Q: The target is phage regulatory protein CII (CP76), from Xanthomonadaceae: MNIKDAAHKTVHDYPGGSVSLAPRLGMSAAILRNKVNPNNTTHHLTLAETSELLGVTDDHRILHALAAEHGYTLQRSEAPASGSLIQGMLAAAAGQGDLAHIIAEAMADGRITPNEVSAIEKACTALQHVLAHVASHAATAARQGAP

The starting design is a 68-residue minibinder: MSPLAQAILTNAYTFQDFAKIVAKLEGGPAAEMLVKIADATVEYSKKQAAKVAKAVKEDEEEMEKRNN

Co-folded model of the target and the binder:
């Protein structure tokens, strides 16, 4: 997802859309829609407006899209407390149990349907994200632990 | 091996690797338990992956017979 698409979706997905969001940003709904329209060449979000949009919506899609364009991934800067890596691994253990349950249900009759294959694939992908999240938190904690 | 079975195994081995890394970083009884859970998870996942791979292969073979 590029930055322009991320900005458009952030406004569109906000509860009530641009009509609800625009007053919180101090602009009209029409101006906000123009600023996040990917095809508009005369209206653009400024950096300050983008920062405010992120804060008001608590939707960081734009920030992640910008980082991804430049070859970076982002992590929240809060360092985990001692033991938080173990809690993340406990969440991953729960995800392994969920996956095992899904497989057991799917294989109950020794056959596997296309829908059950899809469910197992989705569960595998979700678990991979949980594990990647744990690894990213460990890397962030190591950087912040060096005064 | 089928791509689905491979994904099951990759998740289990990744979980095991991270459990061992966390045990080296933090130590203690909780981390030692997580390593044991991860070892058991890998062994169970091998069995589940083998069952999935067999079911997928048998379904593919049945489809081939109907097409011939």

Where do they meet?

A: Two binder helices lie against a mostly helical, largely nonpolar surface spanning target residues 83 to 142. Every residue named here with a number above 80 is the target's, and the rest are the binder's. The structures, like each substitution's effect on binding, are computed rather than measured.

Q: Binder N11, in helix 1, touches target L127 and hydrogen-bonds to the C124 backbone, while its own backbone bonds to Q96. Is N11Q a help, a hindrance or neither?

A: A predicted hindrance, so the start remains the running best. The mutant cannot be placed reliably on the target. Glutamine's extra methylene may carry the amide past its backbone partner.

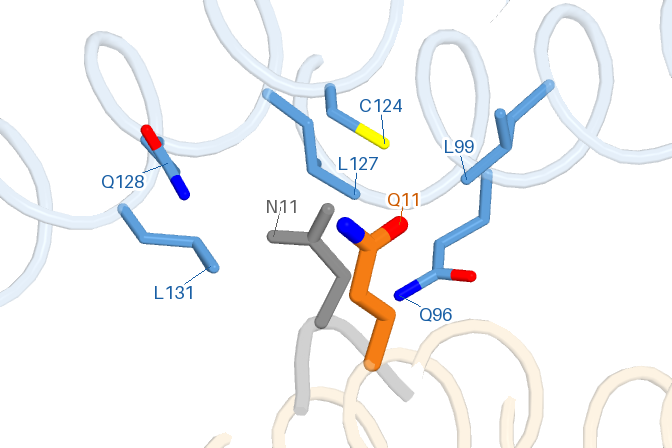
N11Q, with the old side chain gray, the new one orange, and target residues including Q96, C124 and L127 blue. Here and below, any dashes link polar atoms that lie close in one sampled model; the text follows the consensus of the predictions, so the two can differ.

Q: D59, in helix 2, only grazes target R111. Is complex formation favoured or disfavoured by D59L?

A: Strongly favoured in the prediction, and this becomes the running best. Leucine rests against I112 and P114, though binder I8 loses its contact with I120. This nonpolar patch probably suits a hydrocarbon better than a carboxylate, which is costly to strip of water.

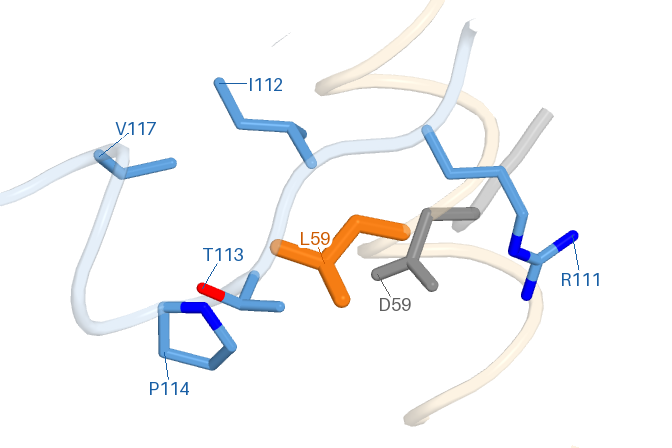
D59L beside target R111, I112 and P114.

Q: A7, in helix 1, sits against target C124. Would swapping the running best for the A7G mutant improve binding?

A: No, a predicted setback. Glycine hardly reaches C124. Losing the methyl probably costs packing, and glycine's flexibility may loosen the helix.

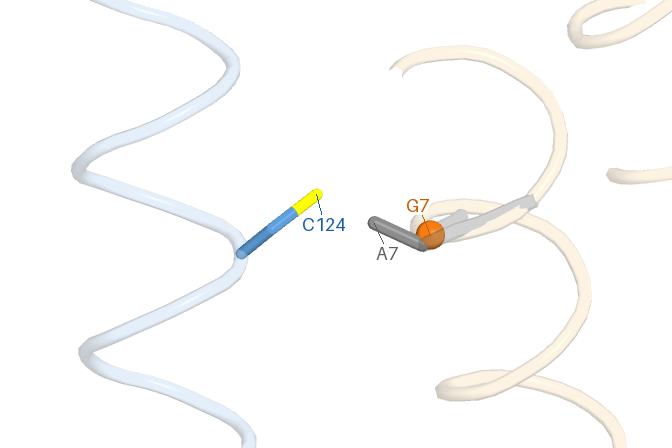
A7G beside target C124.

Q: F15, in helix 1, nestles among target M89, A92, A93, Q96 and L131. What is your verdict on F15Y?

A: A large hindrance to predicted binding. Tyrosine keeps those contacts except Q96. Its hydroxyl may be hard to accommodate in such close, mostly nonpolar surroundings.

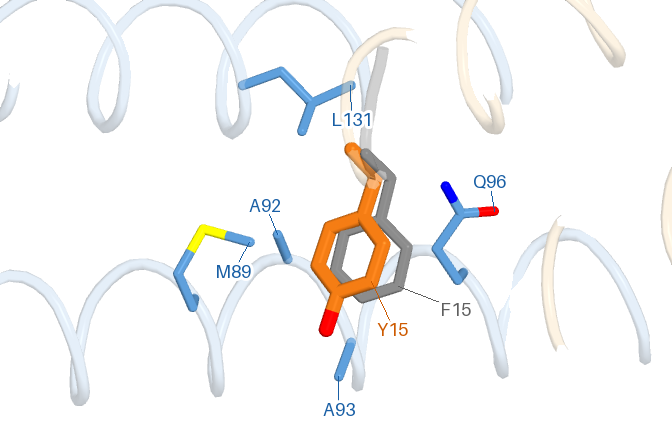
F15Y among target M89, A92, A93, Q96 and L131.

Q: L25, late in helix 1, leans on target L85. Does L25E favour or disfavour the complex?

A: It is predicted to disfavour it. Glutamate finds no lasting contact, while binder E26 loses L85 and the distant L4 loses V117. A charged group is likely a poor replacement for leucine against a nonpolar partner.

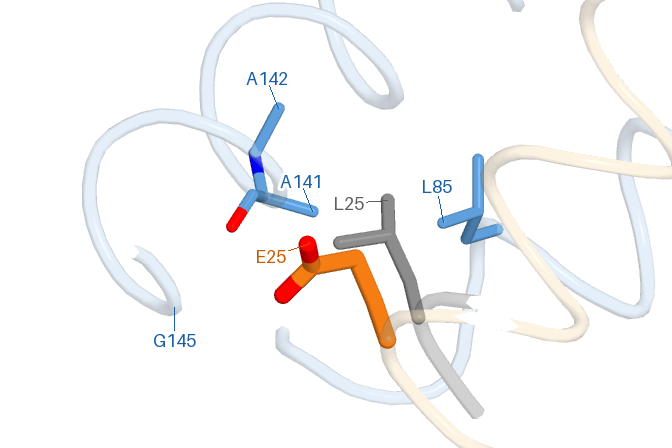
L25E near target L85, A141 and A142.

Q: V52, in helix 2, touches target M107. Would V52Y improve on the running best?

A: No, a major computed setback, with no dependable binding arrangement. The ring is probably too large for the space valine occupies.

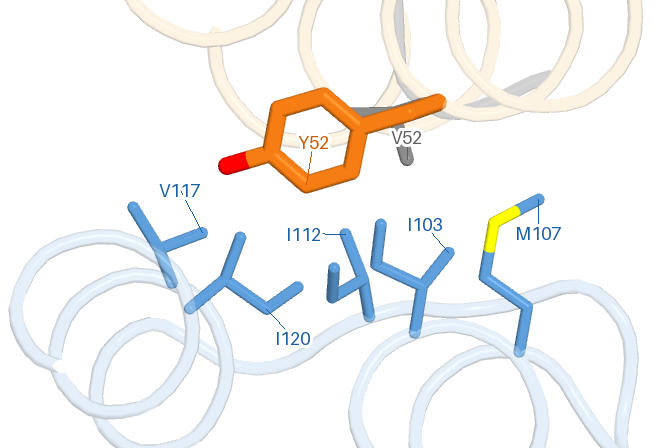
V52Y near target I103, M107 and I112.

Q: Its neighbour K51 just brushes M107. Does K51H help, hinder or neither?

A: Neither, really, by the prediction, so lysine stays. Histidine is just as marginal against M107, suggesting that this position contributes little.

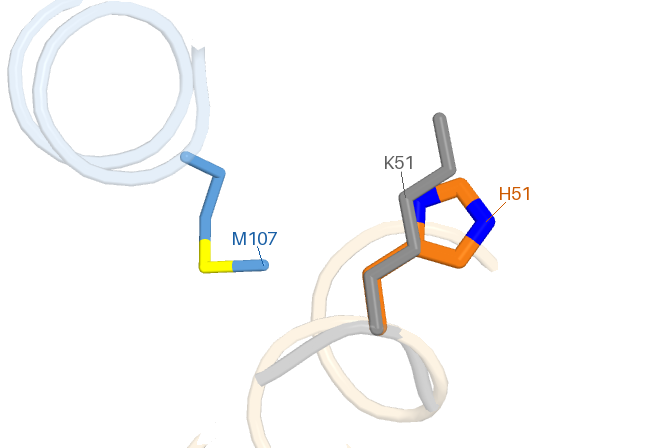
K51H beside target M107.

Q: A12, in helix 1, has only a glancing contact with target Q96. Is complex formation favoured by A12R?

A: It is strongly disfavoured in the model, and the binder has no reliable placement. Alanine's faint contact doesn't explain that, though there may be no room for a long, charged side chain.

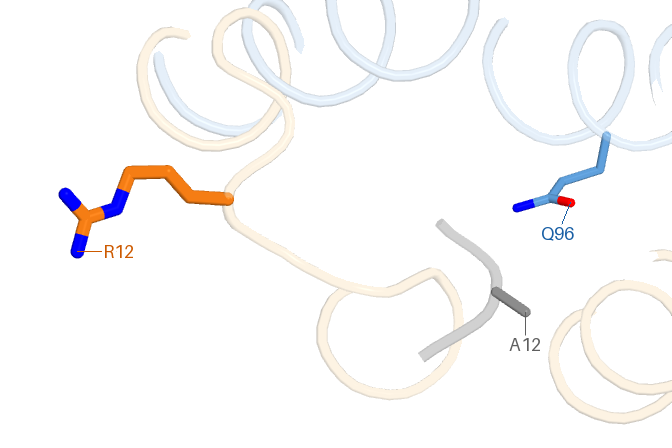
A12R laid onto the earlier design's pose, beside target Q96.

Q: A31, in helix 2, scarcely reaches target I86. Would switching to A31G be an improvement?

A: No, a predicted setback. Glycine makes no steady contact, binder L34 loses I86, and E26 shifts from L85 to I86, while E62 gains a salt bridge to R111. A more flexible helix may unsettle the nearby packing.

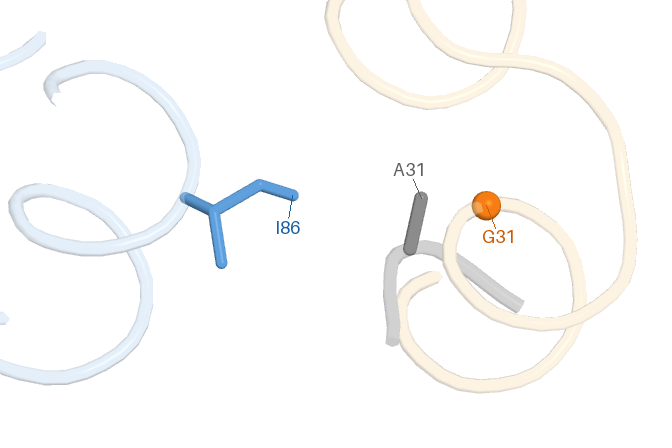
A31G beside target I86.

Q: Back to N11, which still bonds to Q96 and C124 and now touches both L127 and L131. What is the verdict on N11I?

A: A large predicted hindrance, with no trustworthy pose. Isoleucine's side chain cannot hydrogen-bond, and it branches close to the backbone. Together with N11Q, this suggests that both asparagine's polarity and its length matter.

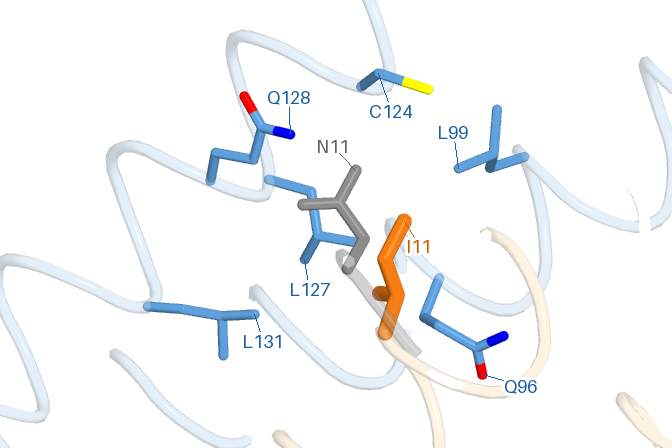
N11I among target Q96, C124, L127 and L131.

Q: E26, in helix 1, lies against target L85. Is the complex favoured or disfavoured by E26W?

A: Heavily disfavoured, as computed. No convincing pose emerges, so contacts offer no explanation, but the bulky indole may not fit here.

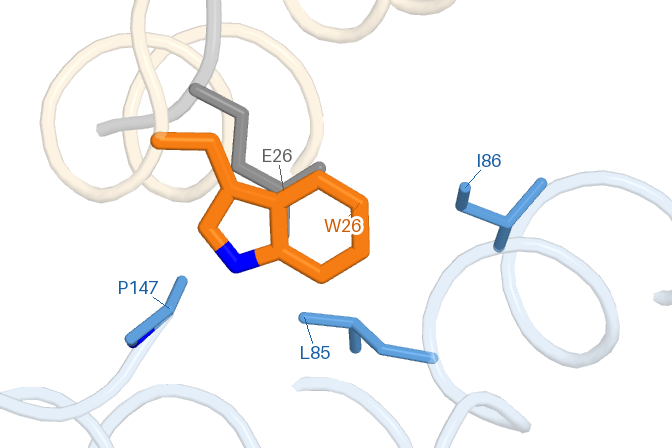
E26W near target L85, I86 and P147.

Q: L59 rests on target I112 and P114. Would trading the running best for L59M improve binding?

A: No, the predicted change is lateral, and leucine stays. Methionine keeps both contacts and adds T113 and V117. Either side chain seems to cover the patch, and methionine's flexibility may offset its extra reach.

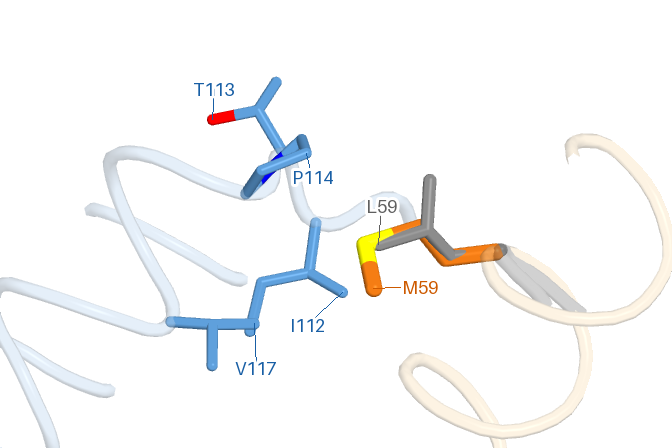
L59M beside target I112, T113, P114 and V117.

Q: Returning to A7, against target C124, is A7R a help or a hindrance?

A: A predicted help, and it joins D59L in the running best. Arginine still touches C124 and hydrogen-bonds to T125, Q128 and the E121 backbone, while binder I8 regains I120. Its stem probably preserves the packing as its tip reaches polar partners beyond alanine's range.

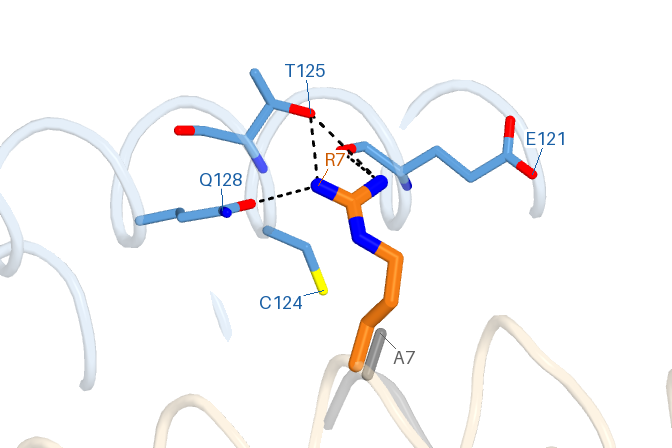
A7R beside target E121, C124, T125 and Q128.

Q: A55, in helix 2, sits against target M107 and I112. Does A55K favour complex formation?

A: It disfavours it in the prediction. Yet lysine keeps both contacts and bonds to the backbone of D109 and G110, and binder E62 gains a salt bridge to R111. The contacts don't explain the loss; perhaps confining and partly burying lysine costs more than those bonds repay.

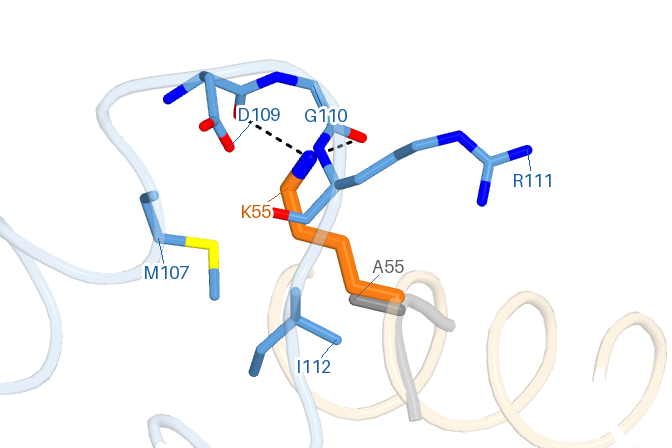
A55K near target M107, D109, G110 and I112.

Q: R7 lies on C124 and bonds to E121, T125 and Q128. Would R7V improve on the running best?

A: No, a large predicted setback. Valine keeps only C124, while binder L4 loses V117 and I8 loses I120. The missing hydrogen bonds are a likely cause, perhaps compounded by valine's weak preference for helices.

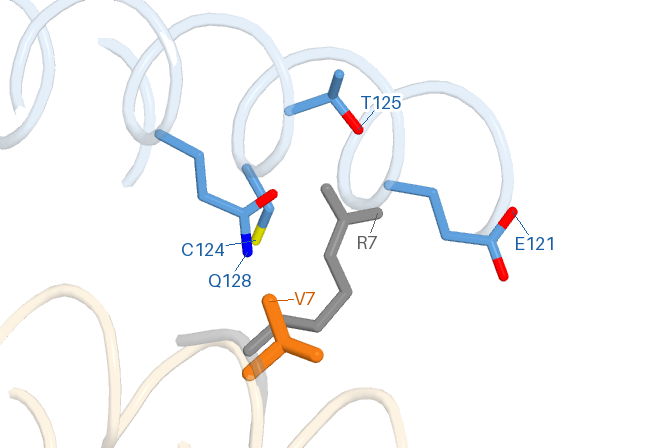
R7V beside target E121, C124, T125 and Q128.

Q: Take E26 again, against target L85. What is your verdict on E26V?

A: Neither help nor hindrance in the model, so glutamate stays. Valine touches I86 instead of L85. The charge seems dispensable, which supports size as the trouble with tryptophan.

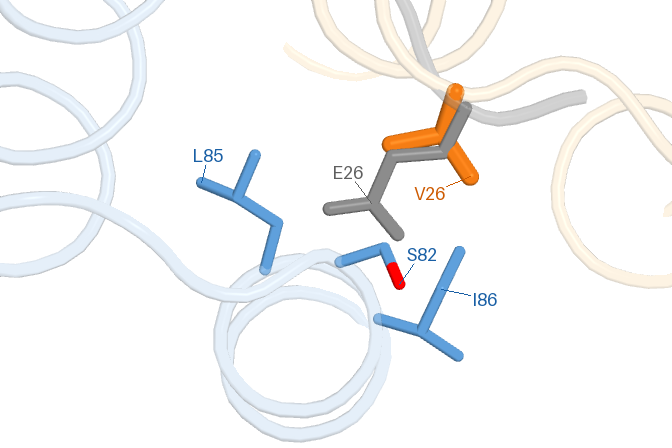
E26V near target S82, L85 and I86.

Q: T41, in helix 2, meets target Q96. Is complex formation favoured or disfavoured by T41Y?

A: Disfavoured, as computed. Tyrosine still meets only Q96, so the ring probably adds bulk without finding a new partner.

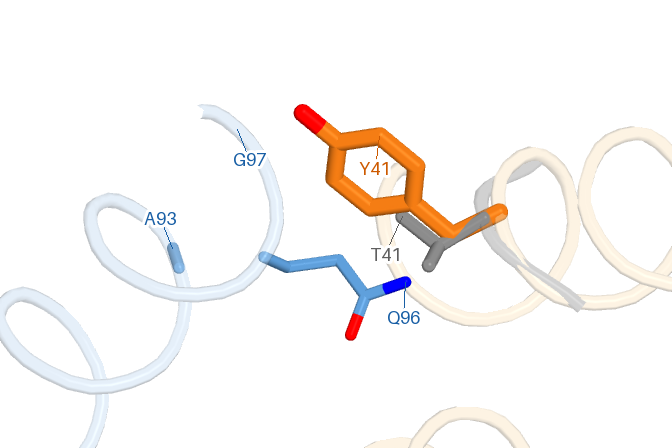
T41Y near target A93, Q96 and G97.

Q: F18, in helix 1, contacts target M89, L131, V134 and A135. Would swapping in F18L improve binding?

A: Yes, a large predicted improvement, making this the running best. Leucine keeps the same partners, while binder L25 gains A138 and Q48 gains packing and a hydrogen bond with A100. The smaller side chain may let both helices settle closer to the target.

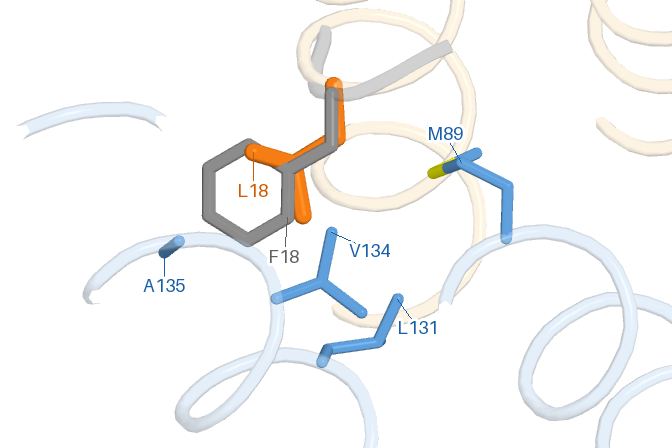
F18L among target M89, L131, V134 and A135.

Q: Q48, in helix 2, touches target A100 and I103 and bonds to the A100 backbone. Is Q48K a help, a hindrance or neither?

A: Neither, by the prediction, so glutamine stays. Lysine retains only I103, suggesting that the A100 hydrogen bond is not essential.

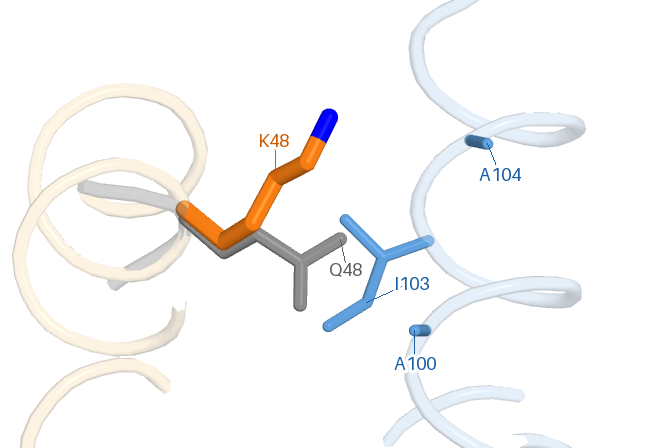
Q48K near target A100, I103 and A104.

Q: Which design comes out best overall?

A: A7R/F18L/D59L, which has a confidently modelled interface and is predicted to bind far better than the start: MSPLAQRILTNAYTFQDLAKIVAKLEGGPAAEMLVKIADATVEYSKKQAAKVAKAVKELEEEMEKRNN

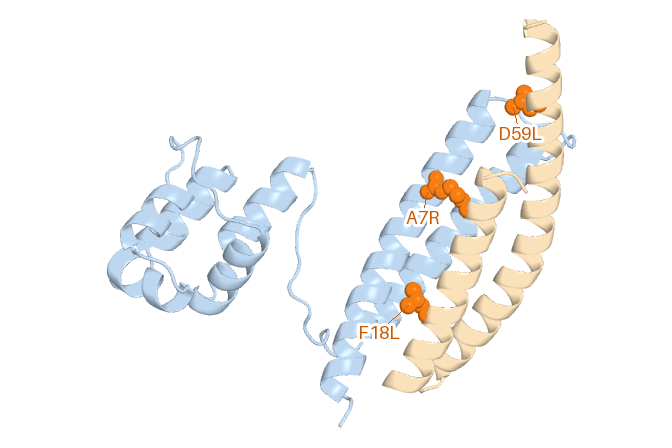
The final complex, with the target pale blue, the binder pale orange and the A7R/F18L/D59L side chains as orange spheres.

Q: What does this target want from a binder?

A: The predictions favour closely fitted nonpolar side chains: phenylalanine at binder position 15 and leucine at 18 against target M89 and L131, and leucine at 25 nearby. On helix 2 they favour compact V52 and A55 against M107, and leucine or methionine at 59 over I112 and P114.

They favour polar groups where the reach matches: asparagine at 11 for the C124 backbone, and arginine at 7 for E121, T125 and Q128. There is some latitude, with valine at 26, lysine at 48 and histidine at 51 all tolerated.

They disfavour glycine at 7 or 31, valine at 7, glutamine or isoleucine at 11, a hydroxyl on the ring at 15, glutamate at 25, long basic side chains at 12 or 55, and large aromatics at 26, 41 or 52. Extra contacts alone do not ensure better predicted binding; the side chain apparently has to suit the space as well.